The binder covered a mixed surface of the ribonuclease VapC from Roseateles aquatilis: an exposed, largely hydrophobic helix and a neighbouring stretch of strand and loops, with charged residues around the rim.

Target sequence: MDRHRMVVDTSAWIEWLTRSDLGLWIDVILPSPEHCIMPSIVLVELLRWARRELVPNAYERVIAMSEQCHVETLDQELALFTDEVYARHRLPLADSIIYACARRHRVQVLTCDAHFEPLPFVQFQRKIGPRSQTMAREPVGAWSTRRAMRSEAGSSYLA

Starting binder: MSEIERLEARRARARRMEEELLREYIRLKAENGEVPEETANEILREAAELLEEMYRIDEELEKLR

In silico complex, binder last:
Amino acid sequence: MDRHRMVVDTSAWIEWLTRSDLGLWIDVILPSPEHCIMPSIVLVELLRWARRELVPNAYERVIAMSEQCHVETLDQELALFTDEVYARHRLPLADSIIYACARRHRVQVLTCDAHFEPLPFVQFQRKIGPRSQTMAREPVGAWSTRRAMRSEAGSSYLA
Amino acid sequence: MSEIERLEARRARARRMEEELLREYIRLKAENGEVPEETANEILREAAELLEEMYRIDEELEKLR
């Protein structure tokens, strides 16, 4: 089993993309892009978020990021399994799709969404007092082994 | 205490330890403006071990149900 692969949900991506304090931590634990599984519902949610975001290039950054990940389609098999997850865990529908995707691949979900916290196979990252003035702030001094990652819109090597 | 309860307790402990690493990371950033790359890598290594332990515990719990 590829233990470096994970499903990353919308909440974790947003923290990472906005470079919040929690996003800096997520950057440390996030696997290489080719090991990130993105359920198609997450891509939809990120694109909708990007359209409302005033930061330049947000939409193009999401598209570029998704092209480096494995985007998982919601096929019939996953839809049927999603219904079983929904019935068992009483998650919101989008969260049920995300969790079902992770269970299908036998990987964990990386998330900041508390709906996932009690579930097995979840790496839940609790927000610790986020501040509005730190949102959208670019990372400072929190860069890690991921500094050499392939670039994406708004994210690049630092010299 | 049952095997399930022992595994759940170990998982909760690993979770708390991972949260403490996050708090340490944030504290270092606040104190120094940045976290040195070597220190960040050490924190990541420890966090990865804890996250892996929680994953293995979840696998064992799944087998017991």

The binder was a 65-residue hairpin of two helices. At the start, its first helix lay against the target's D21, L24, W25 and V28, while its second ran from W25 past Q123 to F121. Each trial mutated the template, meaning the best binder so far. All structures and outcomes here were computed, and none was confirmed by experiment.

The first trial, E52→L, replaced a second-helix glutamate that formed a salt bridge with the target's R3. Predicted binding was greatly reduced. The model no longer placed the binder reliably, perhaps because leucine cannot pair with the arginine's charge.

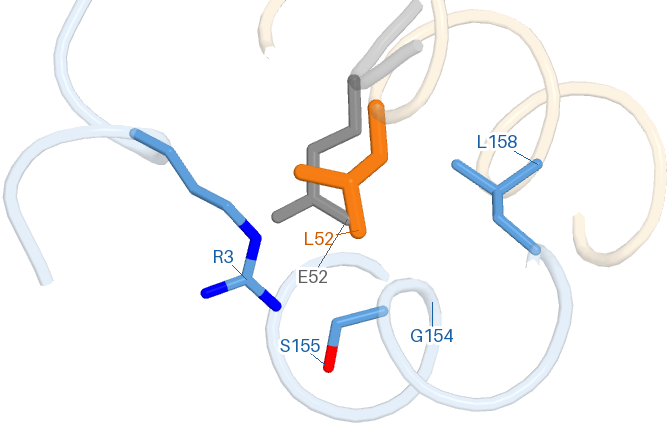
E52→L near the target's R3, with the old side chain in gray, the new one in orange and target residues in blue. The close-ups each come from a single predicted structure, whose polar contacts are dashed; only those that persist from model to model count as bonds in the text.

L44→A + A48→F changed positions a turn apart on the second helix. L44 had rested on the target's V28, while A48 had no steady contact. This variant was more likely to bind, by the model, and became the template. The binder shifted, F48 reached the target's H4, I29 and R150, and A44 met R150. Further along, the binder's Y55 gained the target's R106 and V107, and the backbone of its L51 hydrogen-bonded to Q108. The ring plausibly filled unused space that the smaller neighbour helped open, though neither mutation was tested alone.

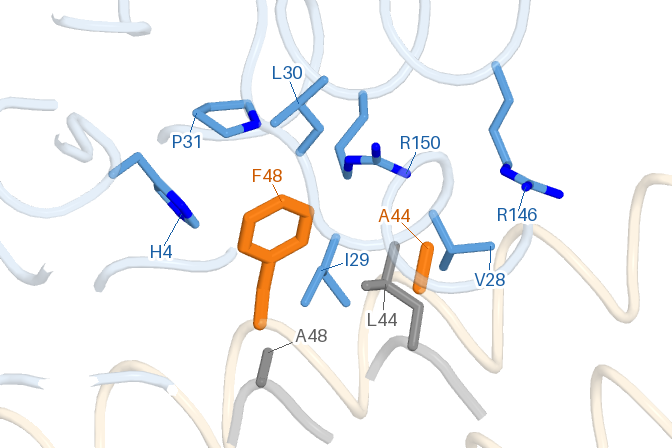
L44→A + A48→F with the target's H4, V28, I29 and R150.

In L22→V + D58→N, the first-helix leucine had touched the target's W25, and the second-helix aspartate had lain against P120 and F121, hydrogen-bonding to the F121 backbone. Predicted binding fell sharply. No dependable pose remained. Asparagine may serve that backbone bond less well, and valine favors helices less than leucine, but the effects could not be separated.

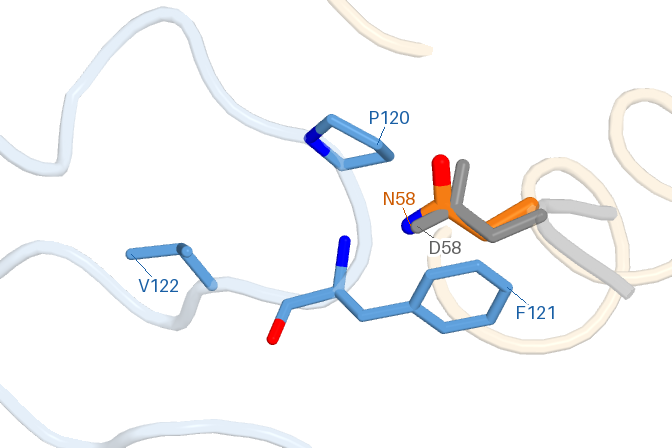
D58→N beside the target's P120, F121 and V122.

L51→F enlarged a second-helix residue seated against the target's I29 and Q123. Predicted binding improved, and the mutation was carried forward. F51 kept both partners and the backbone bond to Q108. The binder's A44 gained the target's V28, while its L21 and I26 lost W25 and D21, respectively. The ring probably filled the same site more fully.

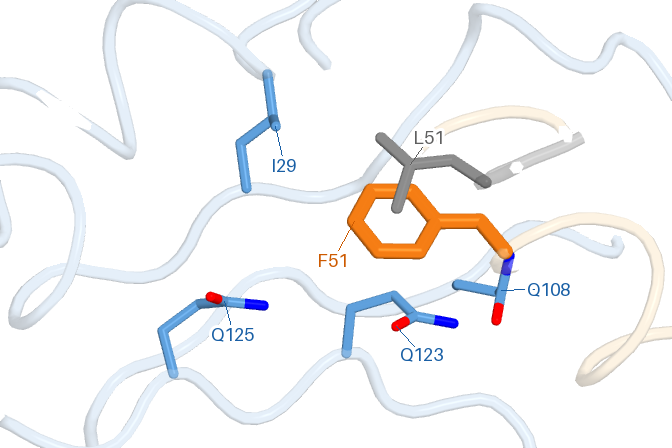
L51→F among the target's I29, Q108 and Q123.

R15→W + Y55→L altered both helices. R15 had contacted the target's F124 and its backbone, near the like-charged R126. Y55 had spanned the target's M1, R106, V107, Q108 and F121, with a hydrogen bond to the R106 backbone. By the model, the variant was much less likely to bind. In a shifted pose, W15 touched F124 without the hydrogen bond, L55 kept only Q108 and F121, and the binder's E52 lost its salt bridge. Leucine seemed too small for the tyrosine's site, although W15 may have contributed.

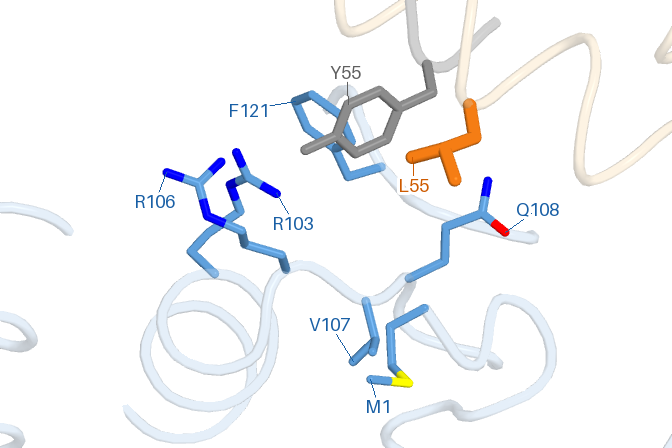
Y55→L with the target's M1, R106, V107, Q108 and F121.

F51→M + Y55→R put flexible chains in place of the rings that covered the target's I29 and Q123 and its R106–Q108 loop. Predicted binding was reduced. The binder moved, and M51 kept its packing partners and added the target's M6, but R55 held only Q108 and F121. The binder's E52 salt bridge and its E62 contact with F121 also went. Arginine may be a poor match for a site bordered by the target's own R106.

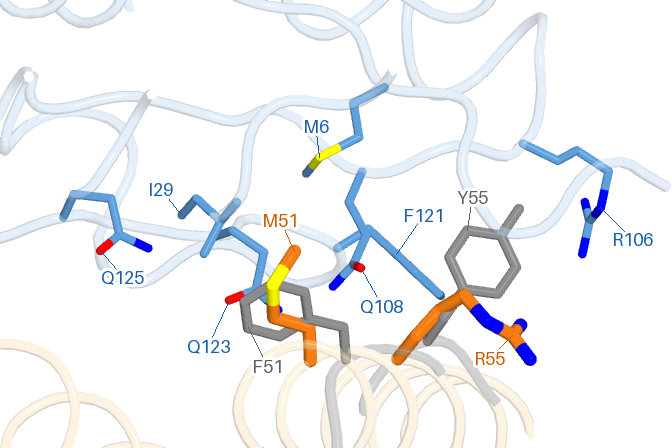
F51→M + Y55→R with the target's M6, I29, R106, Q108, F121 and Q123.

K29→D + E52→M replaced a first-helix lysine lying on the target's L24 and the glutamate paired with its R3. A large drop in predicted binding followed. The model found no convincing placement. This echoed the earlier loss of E52, though aspartate also lacks the long aliphatic stem that lysine had offered L24.

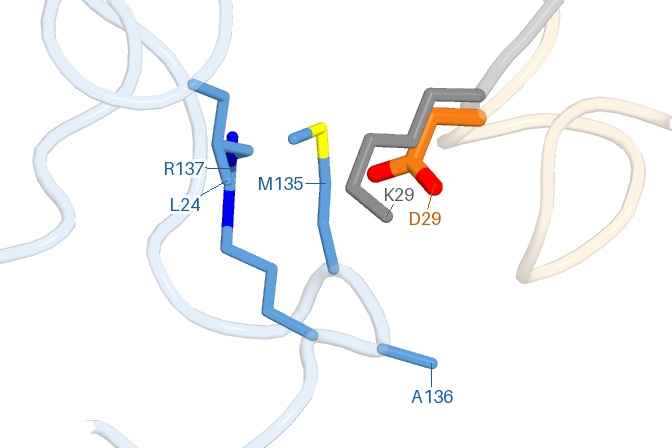
K29→D near the target's L24.

P36→A changed a proline in the loop between the binder's helices, with no lasting target contact. The variant was far less likely to bind, by the model. Its pose was uncertain, and the contacts offered no explanation.

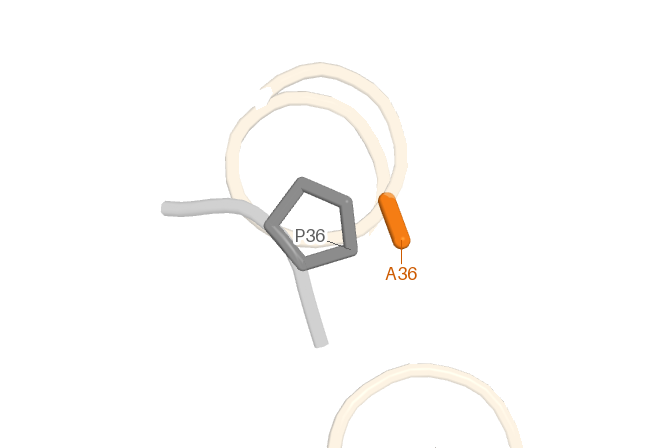
P36→A, with the variant laid onto the earlier design's pose and no target residue close enough to draw.

Y55→F removed only the hydroxyl that had bonded to the target's R106 backbone. Predicted binding was essentially unchanged, so tyrosine stayed. F55 lost that bond and the target's M1 but still covered R106, V107, Q108 and F121, suggesting that the ring mattered more than its hydroxyl.

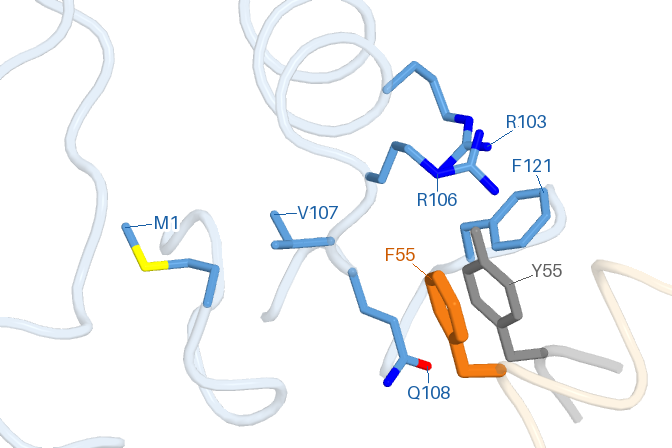
Y55→F beside the target's M1, R106, V107, Q108 and F121.

E18→Q + Y25→R acted on the first helix, where E18 had hydrogen-bonded to the target's Q125 and Y25 had covered L24, W25 and V28. Predicted binding was much reduced. Q18 bonded to Q123 instead, R25 lost L24, and the binder's F48 came off the target's I29. A new salt bridge from the binder's E19 to R126 did not compensate. Putting a charge on the hydrophobic helix was a likely cost, though the mutation at 18 may have shared the blame.

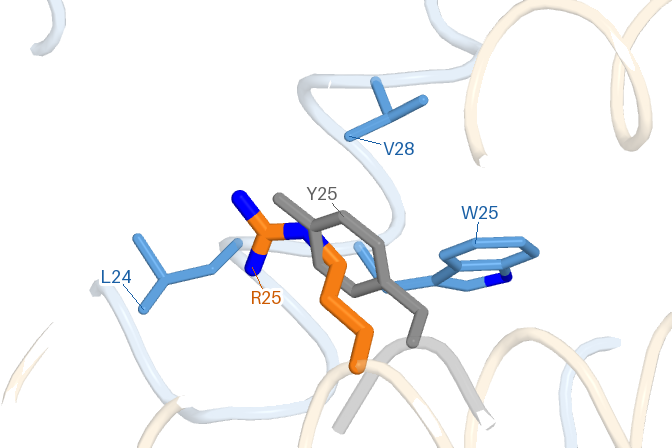
Y25→R against the target's L24, W25 and V28.

N41→S + F51→I changed a second-helix asparagine that grazed the target's R146, along with the ring on I29 and Q123. The model rated binding about as likely as before, and the template stood. Despite a shift in pose, I51 retained the ring's contacts, while S41 made none. Position 51 apparently did not require an aromatic residue.

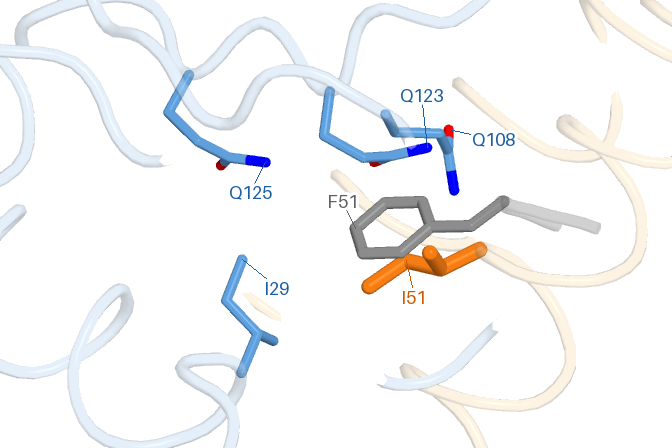
F51→I with the target's I29, Q108 and Q123.

L22→G + Y55→W stripped away a side chain that touched the target's W25 and I128 and enlarged the ring on its R106–Q108 loop and F121. Predicted binding improved, making this the new template. W55 covered R106, V107, Q108 and F121 without the hydrogen bond, and G22 only brushed W25. The binder's R15 traded its F124 backbone bond for a salt bridge with E117, its E18 and L21 gained W25, and its F51 lost the bond to Q108. The broad indole may have suited the loop, or glycine may have let the first helix settle; the pair left this open.

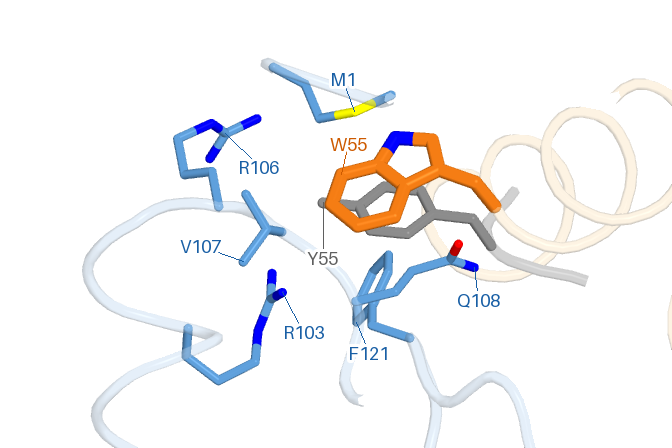
Y55→W with the target's R106, V107, Q108 and F121.

N41→D added a negative charge at a position now without a steady partner. Predicted binding held level. D41 formed no lasting contact either, despite the target's R150 nearby.

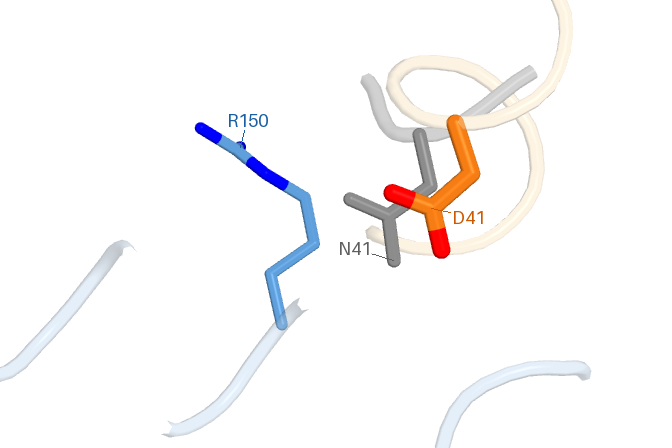
N41→D near the target's R150.

E38→R reversed a charge early in the second helix, clear of the target. It made no real difference to predicted binding. R38 stayed unengaged, and the binder's L21 lost its contact with W25 at no evident cost.

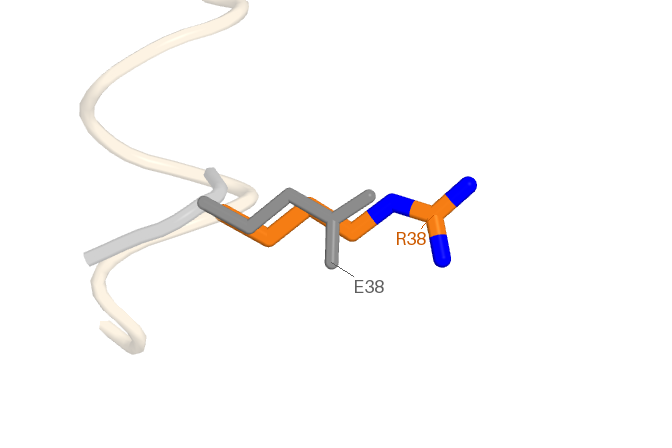
E38→R, with no target residue close enough to draw.

E24→L + P36→A changed a first-helix glutamate and the loop proline, neither in steady contact with the target. Binding was about as likely as for the template, by the model. Neither new residue engaged the target. The earlier drop with A36 therefore did not reflect a general need for proline, and may have depended on the surrounding sequence or on the model's uncertainty.

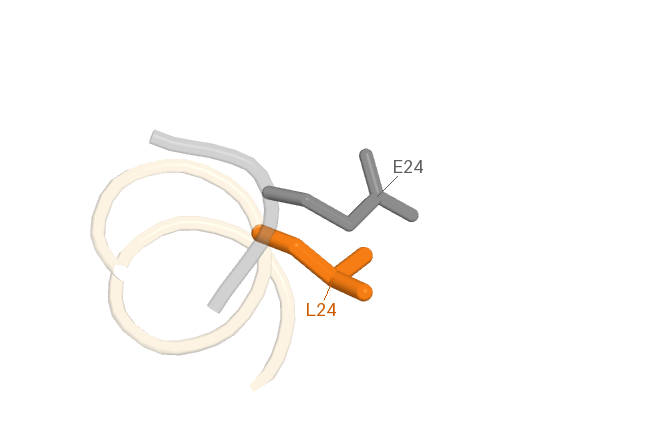
E24→L, with no target residue close enough to draw.

T39→L + N41→D replaced polar residues near the start of the second helix, both without regular partners. Predicted binding was again unchanged. The replacements also stayed free, presumably lying outside the interface.

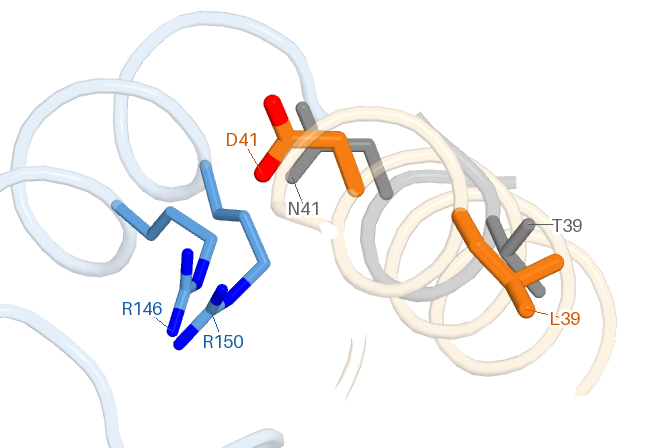
T39→L + N41→D near the target's R146 and R150.

N41→D + M54→I combined the aspartate with a change at a second-helix methionine that had no steady contact. The prediction for binding scarcely moved. The pose shifted, but I54 only grazed the target's Q108, probably too lightly to matter.

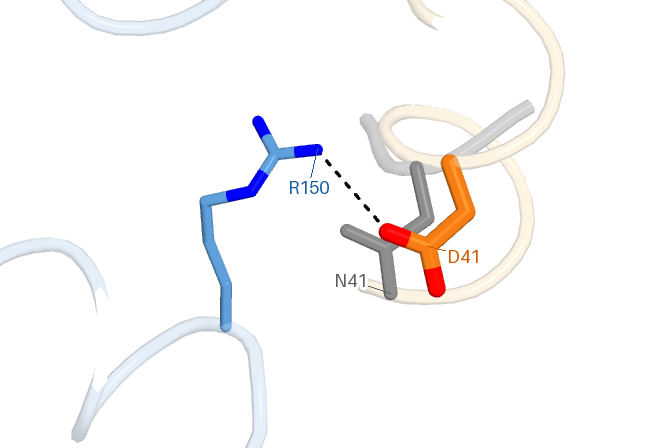
N41→D with the target's R150.

R23→L + K63→R changed a basic residue on each helix, neither with a stable target partner. Predicted binding remained about the same. L23 brushed the target's I128, R63 stayed free, and the binder's R15 swapped its E117 salt bridge back for the F124 backbone bond, suggesting that the two arrangements were comparable.

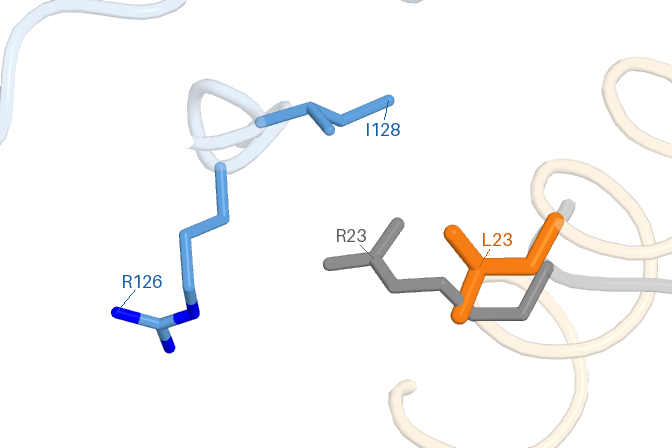
R23→L near the target's R126 and I128.

The best design was thus the template carrying L22→G + L44→A + A48→F + L51→F + Y55→W. It had a confidently modelled interface and was far more likely to bind, by the model, than the starting binder.

Final binder: MSEIERLEARRARARRMEEELGREYIRLKAENGEVPEETANEIAREAFELFEEMWRIDEELEKLR

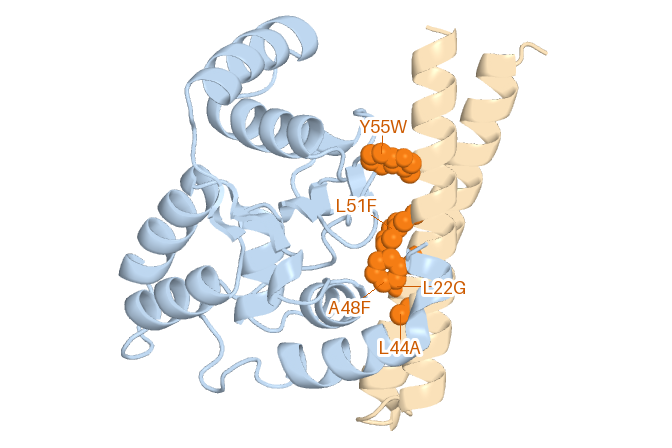
The final complex, with the target in pale blue, the binder in pale orange and side chains that differ from the start as orange spheres.

The predictions favored large hydrophobic side chains along the binder's second helix. These were phenylalanine at 48, paired with alanine at 44, against the target's I29, R150 and Y157; phenylalanine or possibly isoleucine at 51 against I29 and Q123; and an aromatic ring at 55 against R106–Q108 and F121. The target's W25 was enclosed by the binder's L21, Y25, I26, I43 and A47, with Y25 also covering L24 and V28. Polar contacts framed this core: the binder's E18 with W25 and Q125, R15 with E117, E19 with R126, and D58 with the F121 backbone.

The predictions argued against leucine or arginine at binder position 55, arginine at 25 and asparagine at 58, though each was tested only alongside another mutation. They also disfavored hydrophobic replacements for E52, even though its salt bridge was absent from the final model. Mutations at the binder's peripheral positions 23, 24, 38, 39, 41, 54 and 63 brought no predicted gain.